# Interface mutations in a minibinder against a DinB-like domain protein

## The starting design and its seat on the target

The target was a DinB-like domain-containing protein from a candidate-phylum bacterium; the chain shown may be only one domain of it.

Target sequence: MKSIPFWQEQATLTSLQDVMFDLQKTAPESTWATRSLGWTTQAIAELTDAGFTQWWYVPAFPVSALQTLVLPEHRHLVSEVLPAPLFGDGTTGTKAVETYKAQRDSYVPECMNLIASLEESIRTQGFTTSLTLKWENEMASHIDGLHRIIALLSTYSATHNPTTVPTYIVCKNA

The binder was an 81-residue helical minibinder.

Starting design: SNISQLLKALQSIVQNQGSELSDDYYDANRDDFETFRDVVRDIKSSGGEPSDADVVEIARAFFKVFRIIQRYQEEEERRRR

Here is the predicted structure of the unmutated complex.
């Protein structure tokens, strides 16, 4: 018997249009949010073609579960300044936080400045947005919110707060 | 409806950021901008609840226009340096 995902008991089914509407709400906040929306909409389209069409809303996804989250390769979005990837494909949330902390006190490109700003915002105002993840084979991976995930985990490791975040999760149809 | 608000929000992003393009850059990419506009119009005119296919279609059309705008912004940033 296959195990039920640990997050599913609290989750409710939602629609792709609700996910997309929530994603677009952050685009006016910064150039980085607009750029993230563009890449995320394409990633969602590709996942839909691959059969990931069952969307769940998880109001209280545990932040500790993000430590083992699989992250795609991350390059600085202003690639002309930092053409090499920030970290390789397949890195985890823990590894990404370690990389961020190791570089934070040196020259910090626009991505590192964004993460630092989000970290401060989380400490003072809490986490006010949702994450977007893929769930496959009992493993979560990132679709949207990479900078927020790193900032969130960094804050969580230091303060043990917040303990949960609202999250959208897409699965393959049964 | 969420689809109507989503379409309006995506149109607003494209219009606001696309207005920064030079006329020549826009003209070179006119087909993609017109495709996005036409997809939005077609989904609005259907009148019913959108399918997942409709949402994917607008996501793809938006991505193409977004990439054009992003490349223009990167080229302009490089020229200013």
């Amino acid at each position: 018997m296959k195990s039920i995902p640990f997050w599913q008991e609290q989750a409710t089914l939602t629609s792709l249009q609700d996910v997309m509407f929530d994603l677009q709400k952050t685009a006016p906040e910064s150039t980085w949010a607009t750029r993230s929306l563009g890449w995320t909409t394409q990633a969602i389209a590709e996942l839909t073609d691959a059969g990931f069409t069952q969307w769940w809303y998880v109001p209280a996804f545990p932040v500790s579960a993000l430590q083992t989250l699989v992250l795609p390769e991350h390059r600085h979005l202003v690639s002309e300044v930092l053409p090499a990837p920030l970290f390789g494909d397949g890195t985890t949330g823990t590894k990404a936080v370690e990389t961020y902390k190791a570089q934070r006190d040196s020259y910090v490109p626009e991505c590192m400045n964004l993460i630092a700003s989000l970290e401060e915002s989380i400490r003072t105002q809490g986490f006010t947005t949702s994450l977007t993840l893929k769930w496959e084979n009992e493993m979560a991976s990132h679709i949207d919110g990479l900078h927020r995930i790193i900032a969130l985990l960094s804050t969580y490791s230091a303060t043990h707060n917040p303990t949960t975040v609202p999250t959208y999760i897409v699965c393959k149809n049964a | 409806s969420n689809i109507s608000q989503l379409l309006k929000a995506l149109q607003s992003i494209v219009q606001n950021q696309g207005s920064e393009l030079s006329d020549d850059y826009y003209d070179a990419n006119r087909d993609d901008f017109e495709t996005f506009r036409d997809v939005v119009r077609d989904i609005k005119s259907s009148g019913g609840e959108p399918s997942d296919a409709d949402v994917v279609e607008i996501a793809r059309a938006f991505f193409k226009v977004f990439r054009i705008i992003q490349r223009y912004q990167e080229e302009e940033e490089r020229r200013r340096r």

Everything said here about structure and binding was computed, not measured, and whether any of these designs really binds is unknown.

In the starting model, the binder's first and third helices lay against two helical stretches of the target, roughly Leu16 to Gln24 and Thr34 to Asp49. From the first helix, Leu6 packed on the target's Met20, Phe21 and Gln24. From the third, Phe63 and Phe66 covered Gly38 and Trp39, Val56 sat on Ala45 and Thr48, and Arg60 formed a salt bridge with Asp49. The loop before the third helix met Gln17. Each candidate below was compared with the incumbent, the best design so far.

## The first helix and the aromatic face of the third

The first candidate combined A9Q, F63L and R67Y. In the starting design, Ala9 packed on Gln24, Phe63 on Gly38, Trp39 and Gln42, and Arg67 on Trp39. Probably, A9Q/F63L/R67Y left the binder binding the target much less tightly, and the incumbent stayed. The model settled on no reliable pose, so there were no contacts to interpret and no way to divide the blame.

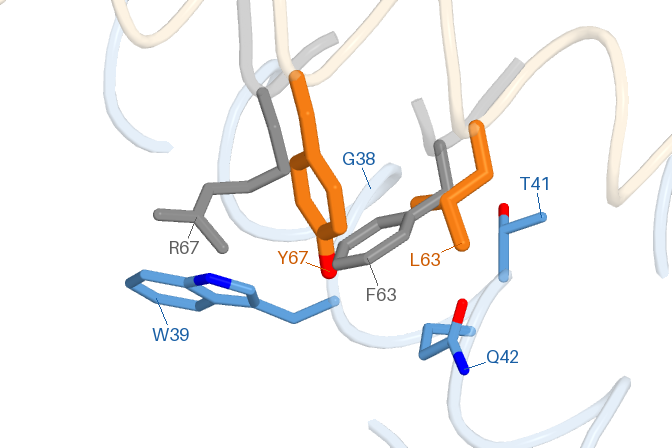
Close-up of F63L and R67Y near the target's Gly38, Trp39, Thr41 and Gln42, with old side chains gray, new ones orange and target residues blue. In every panel, a dashed line is a polar contact in that particular model; only those that persist from model to model count as bonds in the text.

The next candidate carried L6F and A9T. Leu6 packed on Met20, Phe21 and Gln24, and Ala9 on Gln24. The L6F/A9T variant of the binder was predicted to gain a great deal of affinity, and it became the incumbent. Phe6 packed on Met20, Gln24 and Thr41, while Thr9 kept its packing on Gln24 and added a hydrogen bond to it. A larger aromatic ring and a new hydroxyl plausibly both helped, but the pair was not separated.

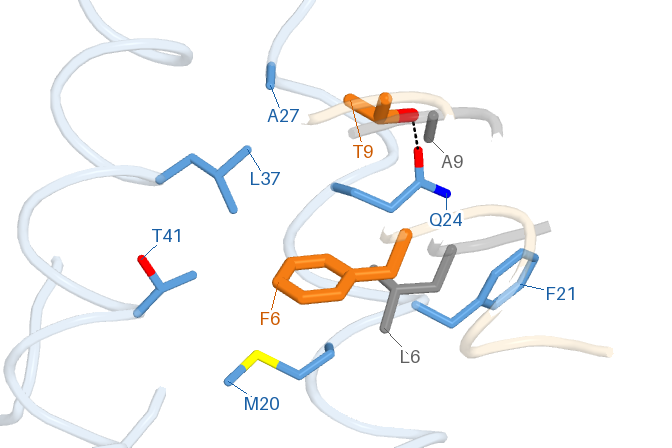
Close-up of L6F and A9T near the target's Met20, Phe21, Gln24, Ala27, Leu37 and Thr41.

F63Q was then tried alone, at the phenylalanine packed on Gly38, Trp39 and Gln42. F63Q on the binder: predicted binding far down vs. the incumbent, which was retained. Gln63 packed on Gln42 and hydrogen-bonded to it, but contact with Gly38 and Trp39 was gone, and the neighboring Arg67 also left Trp39. One polar bond probably did not repay the lost aromatic packing.

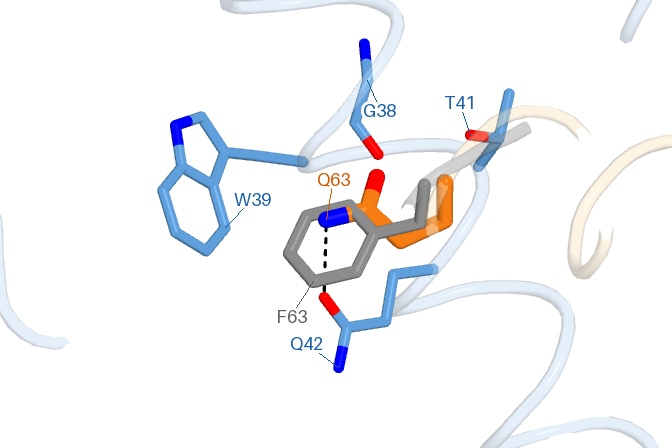
Close-up of F63Q near the target's Gly38, Trp39, Thr41 and Gln42.

## Both helices and the loop between them

Another candidate joined Q5E, F62Y and R67K. Gln5 packed on Phe21, Phe62 on Gly38 and Arg67 on Trp39. In the Q5E/F62Y/R67K variant, predicted recognition of the target was better, and this design became the incumbent. The contacts do not explain why: Glu5 stayed on Phe21, Tyr62 only grazed Gly38 and Thr41, and Lys67 gave up Trp39 for a light touch on Val78.

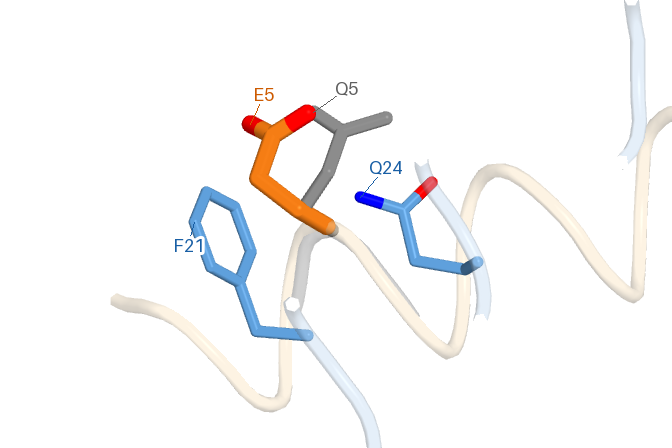
Close-up of Q5E near the target's Phe21 and Gln24.

V55Q and Q70H came together next. Val55 packed on Leu16 and Met20; Gln70 packed on Arg35 and hydrogen-bonded to it. Probably, V55Q/Q70H left the binder binding the target much less tightly, so the incumbent stood. His70 kept both contacts with Arg35. Gln55 held Leu16 and reached Gln17, where its side chain bonded to the backbone, but it lost Met20, and Ile3 came away from Gln17. A polar side chain may suit this largely nonpolar spot poorly.

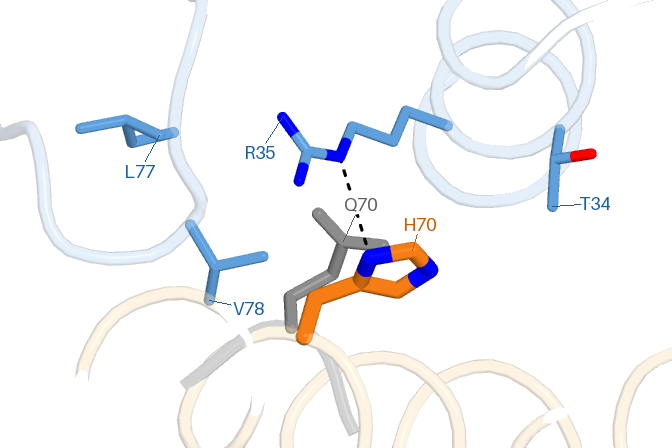
Close-up of Q70H near the target's Thr34, Arg35, Leu77 and Val78.

The following candidate paired I3V with F63Y. Ile3 packed on Gln17, and Phe63 on Gly38, Trp39 and Gln42. The I3V/F63Y variant of the binder was predicted to lose affinity, and it was not carried forward. Val3 still packed on Gln17, while Tyr63 kept Trp39 and Gln42 but not Gly38. The added hydroxyl may have fitted less well than a plain ring, though the smaller Val3 could have contributed.

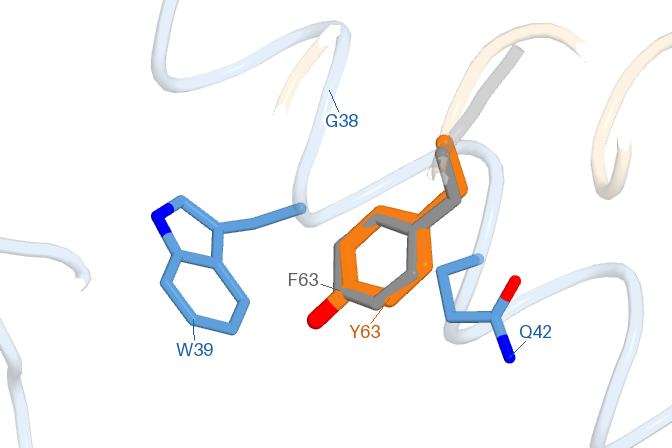
Close-up of F63Y near the target's Gly38, Trp39 and Gln42.

S51N and R60Q were tested as a pair. Ser51 made only slight contact with Gln17, whereas Arg60 held its salt bridge with Asp49. S51N/R60Q on the binder: predicted binding flat vs. the incumbent, which was kept. Asn51 touched Gln17 as lightly as before, and Gln60 replaced the salt bridge with a hydrogen bond to Asp49. The contacts do not show why losing the charge pair had no visible cost.

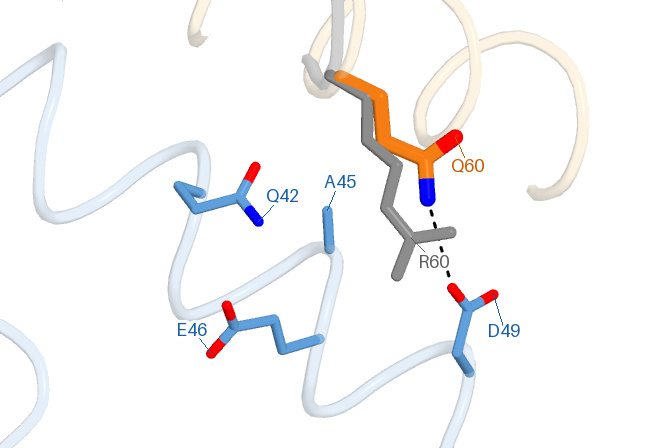
Close-up of R60Q near the target's Gln42, Ala45, Glu46 and Asp49.

## The first helix and the entry to the third

F6D and F63M were combined in the next candidate. Phe6 packed on Met20, Gln24 and Thr41, and Phe63 on Gly38, Trp39 and Gln42. In the F6D/F63M variant, predicted recognition of the target was much poorer, and the incumbent remained. The binder adopted a different pose, with Asp6 bonded to Gln17 but close to the like-charged Asp18, and Met63 on Leu37 and Thr41. Losing two aromatic rings and placing negative charge near Asp18 were both likely liabilities.

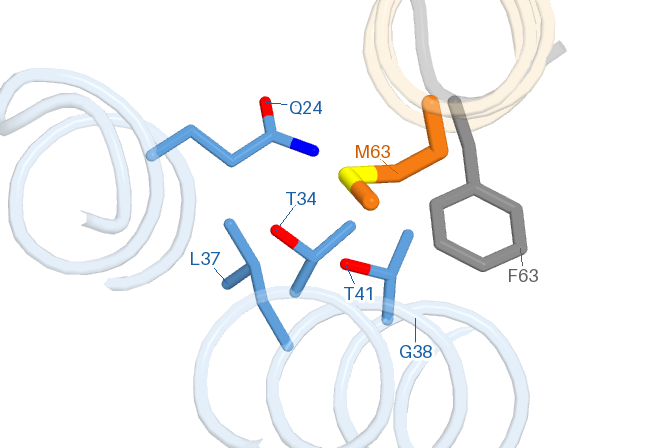
Close-up of F63M, with the old binder laid onto the new pose, near the target's Gln24, Thr34, Leu37, Gly38 and Thr41.

V55Q was then examined by itself, with Val55 again packed on Leu16 and Met20. Probably, V55Q left the binder binding the target less tightly, and it was set aside. Gln55 packed on Leu16 and Gln17 but not Met20, and Ile3 again lost Gln17. This fits a preference for a nonpolar side chain here. The larger loss when Q70H was also present suggests that His70 did not help.

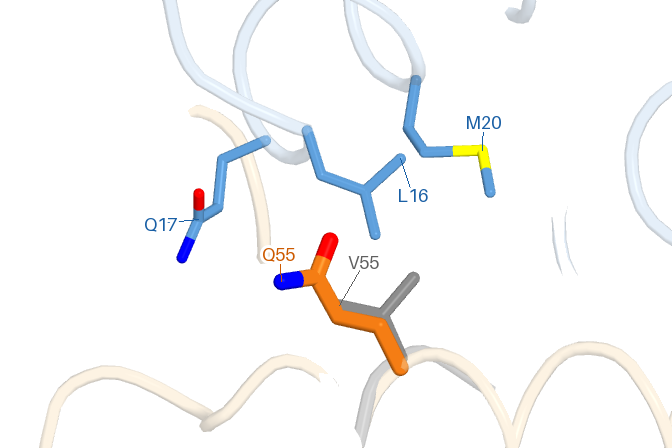
Close-up of V55Q near the target's Leu16, Gln17 and Met20.

A further candidate carried D52S and Q73N. Asp52 packed on Leu16, and Gln73 lightly touched Arg35. The D52S/Q73N variant of the binder was predicted to lose affinity, leaving the incumbent in place. Ser52 made only faint contact with Leu16 and Gln17, and Asn73 had no lasting contact. The smaller serine probably covered Leu16 less well, but the two mutations were not tested apart.

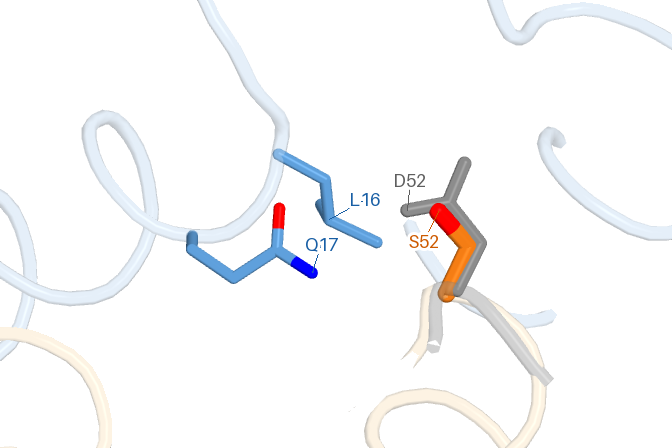
Close-up of D52S near the target's Leu16 and Gln17.

L10F and P50F formed the next pair. Leu10 packed on Leu37, and the backbone of Pro50 hydrogen-bonded to Gln17. L10F/P50F on the binder: predicted binding down vs. the incumbent, which was retained. Phe10 added Thr41 to its contact with Leu37, and Phe50 kept the backbone bond while packing on Gln17. Yet Asn2 lost Asp18 and Phe21, and Ile3 lost Gln17. The added bulk may have disturbed the start of the first helix.

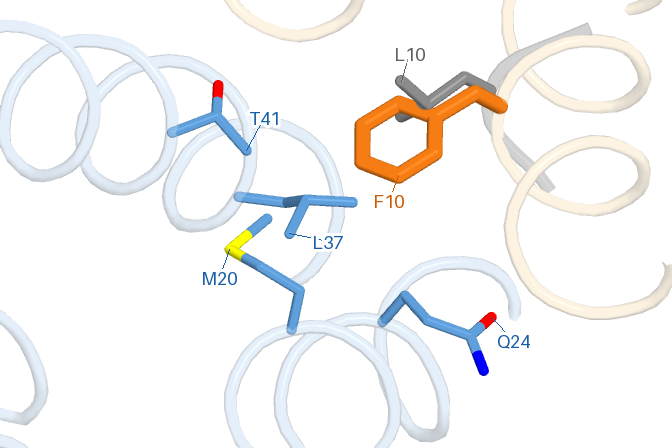
Close-up of L10F near the target's Met20, Gln24, Leu37 and Thr41.

## The middle of the third helix

A59L was a single mutation at an alanine that packed on Thr41. In the A59L variant, predicted recognition of the target was better, and this design became the incumbent. Leu59 packed on Met20, Thr41 and Ile44, and Glu49 gained a hydrogen bond to Gln17, although Leu10 and Val55 gave up Leu37 and Met20. The longer nonpolar side chain probably covered this greasy patch more fully.

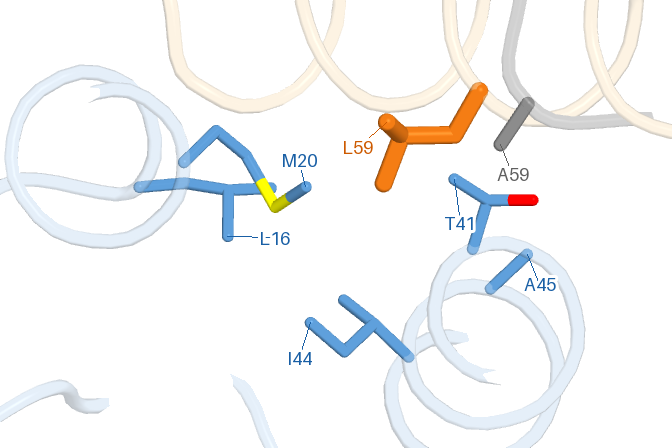
Close-up of A59L near the target's Leu16, Met20, Thr41, Ile44 and Ala45.

R60A and F66Y were tried together. Arg60 packed on Ala45 and formed the salt bridge with Asp49; Phe66 packed on Arg35, Gly38 and Trp39. Probably, R60A/F66Y left the binder binding the target much less tightly, and the incumbent held. No dependable pose emerged. Alanine cannot make the salt bridge, which may have mattered, but Tyr66 could also have contributed.

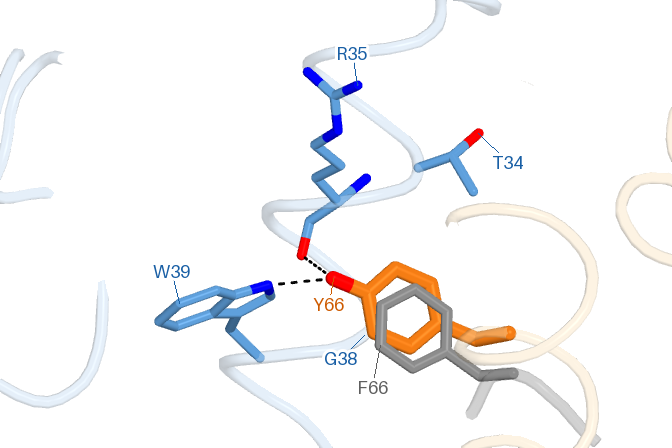
Close-up of F66Y near the target's Thr34, Arg35, Gly38 and Trp39.

R60H isolated the position that packed on Ala45 and paired with Asp49. The R60H variant of the binder was predicted to lose affinity, and it was not adopted. His60 kept Ala45 but had a hydrogen bond to Asp49 instead of the salt bridge, while Asp52 lost its bond to the backbone of Leu16. Since Gln60 had also made a hydrogen bond without a predicted penalty, in an earlier background, the missing salt bridge alone does not settle the matter.

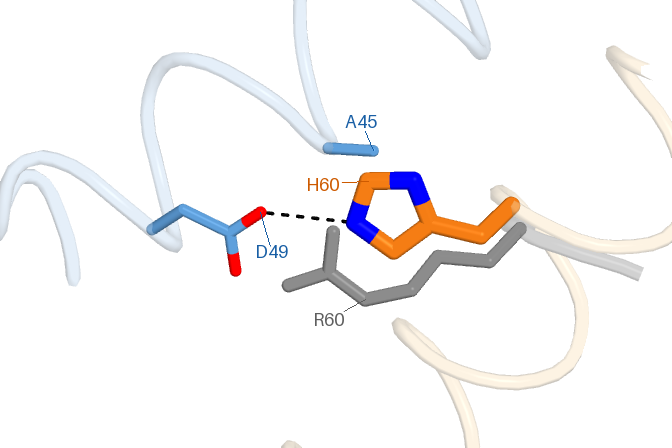
Close-up of R60H near the target's Ala45 and Asp49.

## Val56 and its neighbors

T9R, V56A and E74D were combined next. Thr9 packed on and hydrogen-bonded to Gln24, Val56 packed on Ala45 and Thr48, and Glu74 lightly touched Ser79 and Glu80. T9R/V56A/E74D on the binder: predicted binding far down vs. the incumbent, which stayed. Arg9 reached Ala27 and Pro28, and Asp74 gained a salt bridge with Arg35, but Ala56 kept only Thr48. Glu49 and Asp52 also lost hydrogen bonds. The smaller Ala56 may have left a gap that new polar contacts did not offset.

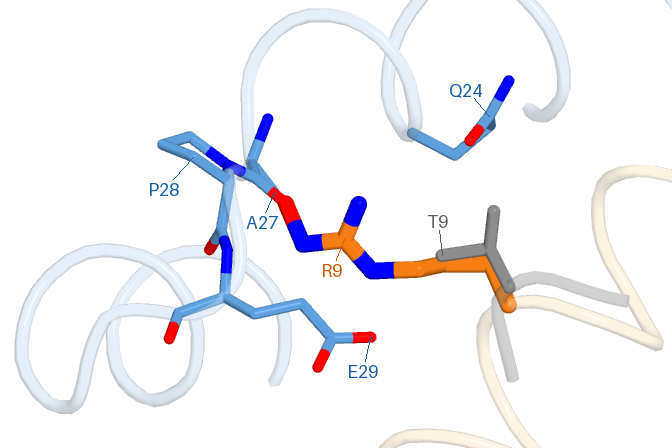
Close-up of T9R near the target's Gln24, Ala27, Pro28 and Glu29.

Another triple carried V56Q, E74Y and E77A. Val56 packed on Ala45 and Thr48, Glu74 brushed Ser79 and Glu80, and Glu77 had no steady contact. In the V56Q/E74Y/E77A variant, predicted recognition of the target was much poorer, so the incumbent remained. Gln56 kept its packing and added hydrogen bonds to Asp49 and the backbone of Ala45; Tyr74 packed on and bonded to Glu80; Ala77 touched nothing steadily. Glu49 and Pro50 lost contacts with Gln17. A polar side chain at position 56 may have been costly despite its new bonds.

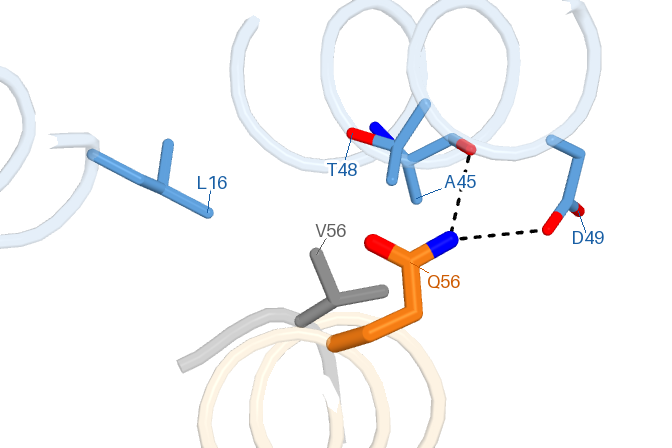
Close-up of V56Q near the target's Leu16, Ala45, Thr48 and Asp49.

V56A and Y62Q were paired next, replacing the valine on Ala45 and Thr48 and a tyrosine packed on Thr41. Probably, V56A/Y62Q left the binder binding the target much less tightly, and the incumbent was kept. The model gave no trustworthy pose. Both replacements removed nonpolar surface, a plausible but unseparated cause.

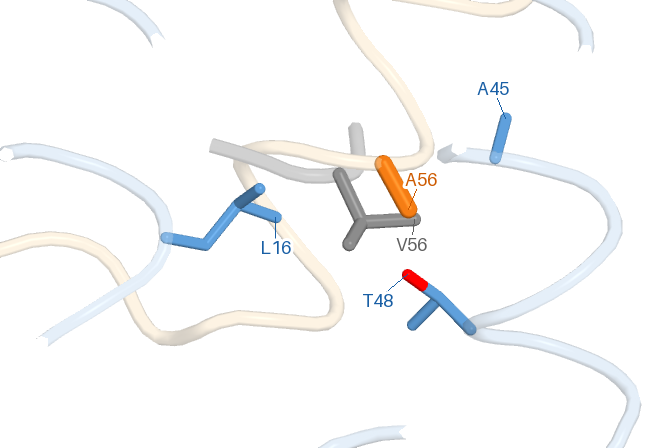
Close-up of V56A near the target's Leu16, Ala45 and Thr48.

L59F and R60M changed adjacent positions: Leu59 packed on Met20, Thr41 and Ile44, and Arg60 packed on Ala45 and paired with Asp49. The L59F/R60M variant of the binder was predicted to lose a great deal of affinity, and the incumbent again stood. No firm pose was found. Methionine cannot pair with Asp49, and phenylalanine may have been too bulky, but neither effect was isolated.

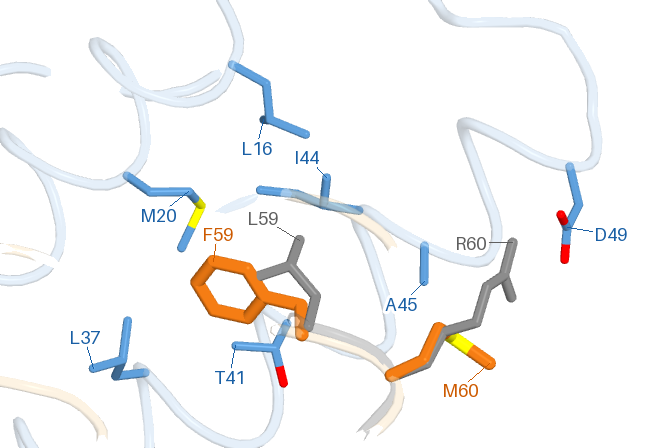
Close-up of L59F and R60M, with the variant laid onto the earlier design's pose, near the target's Leu16, Met20, Leu37, Thr41, Ile44, Ala45 and Asp49.

## The best design

The best design overall was the A59L candidate, which also carried L6F, A9T, Q5E, F62Y and R67K. It was predicted to bind far more tightly than the starting design.

Final design: SNISEFLKTLQSIVQNQGSELSDDYYDANRDDFETFRDVVRDIKSSGGEPSDADVVEILRAYFKVFKIIQRYQEEEERRRR

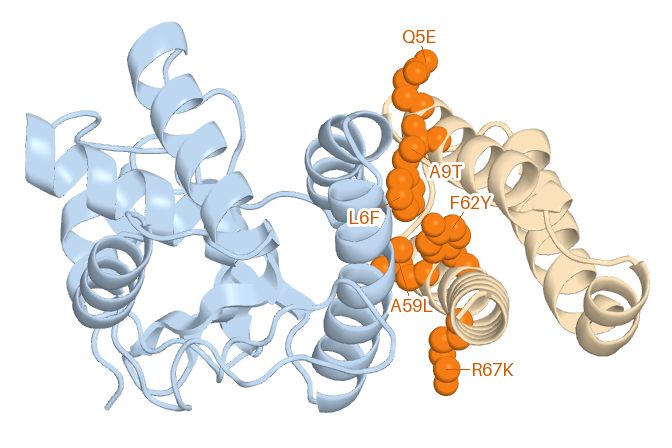
The whole final complex, with the target pale blue, the binder pale orange and the side chains that differ from the start shown as orange spheres.

## What this target wants from a binder

The predictions favor a nonpolar seam along the binder's third helix. Phe63 is its clearest anchor, over Gly38, Trp39 and Gln42: glutamine alone was strongly disfavored, and leucine, tyrosine and methionine all appeared in weaker combinations. Position 59 favors leucine, which reaches Met20, Thr41 and Ile44. Position 55 favors valine over glutamine. Val56 should probably stay, since every candidate that replaced it fell far behind, though always alongside other mutations. Phe66 is best kept too, on thinner evidence.

On the first helix, Phe6 and Thr9 were favored as a pair against Met20, Gln24 and Thr41; their separate shares are unknown. Near Asp49, arginine at position 60 is the safest choice: histidine was disfavored, while glutamine was tolerated in an earlier background alongside S51N. Around Gln17, Asp52 and Pro50 are sensible to keep, although neither was tested alone.

What to avoid is polarity in the nonpolar seam, negative charge near Asp18, and bulk added without regard to neighboring contacts. Nor should new hydrogen bonds or salt bridges be counted as gains in themselves, because several candidates acquired them and were still predicted to bind less tightly.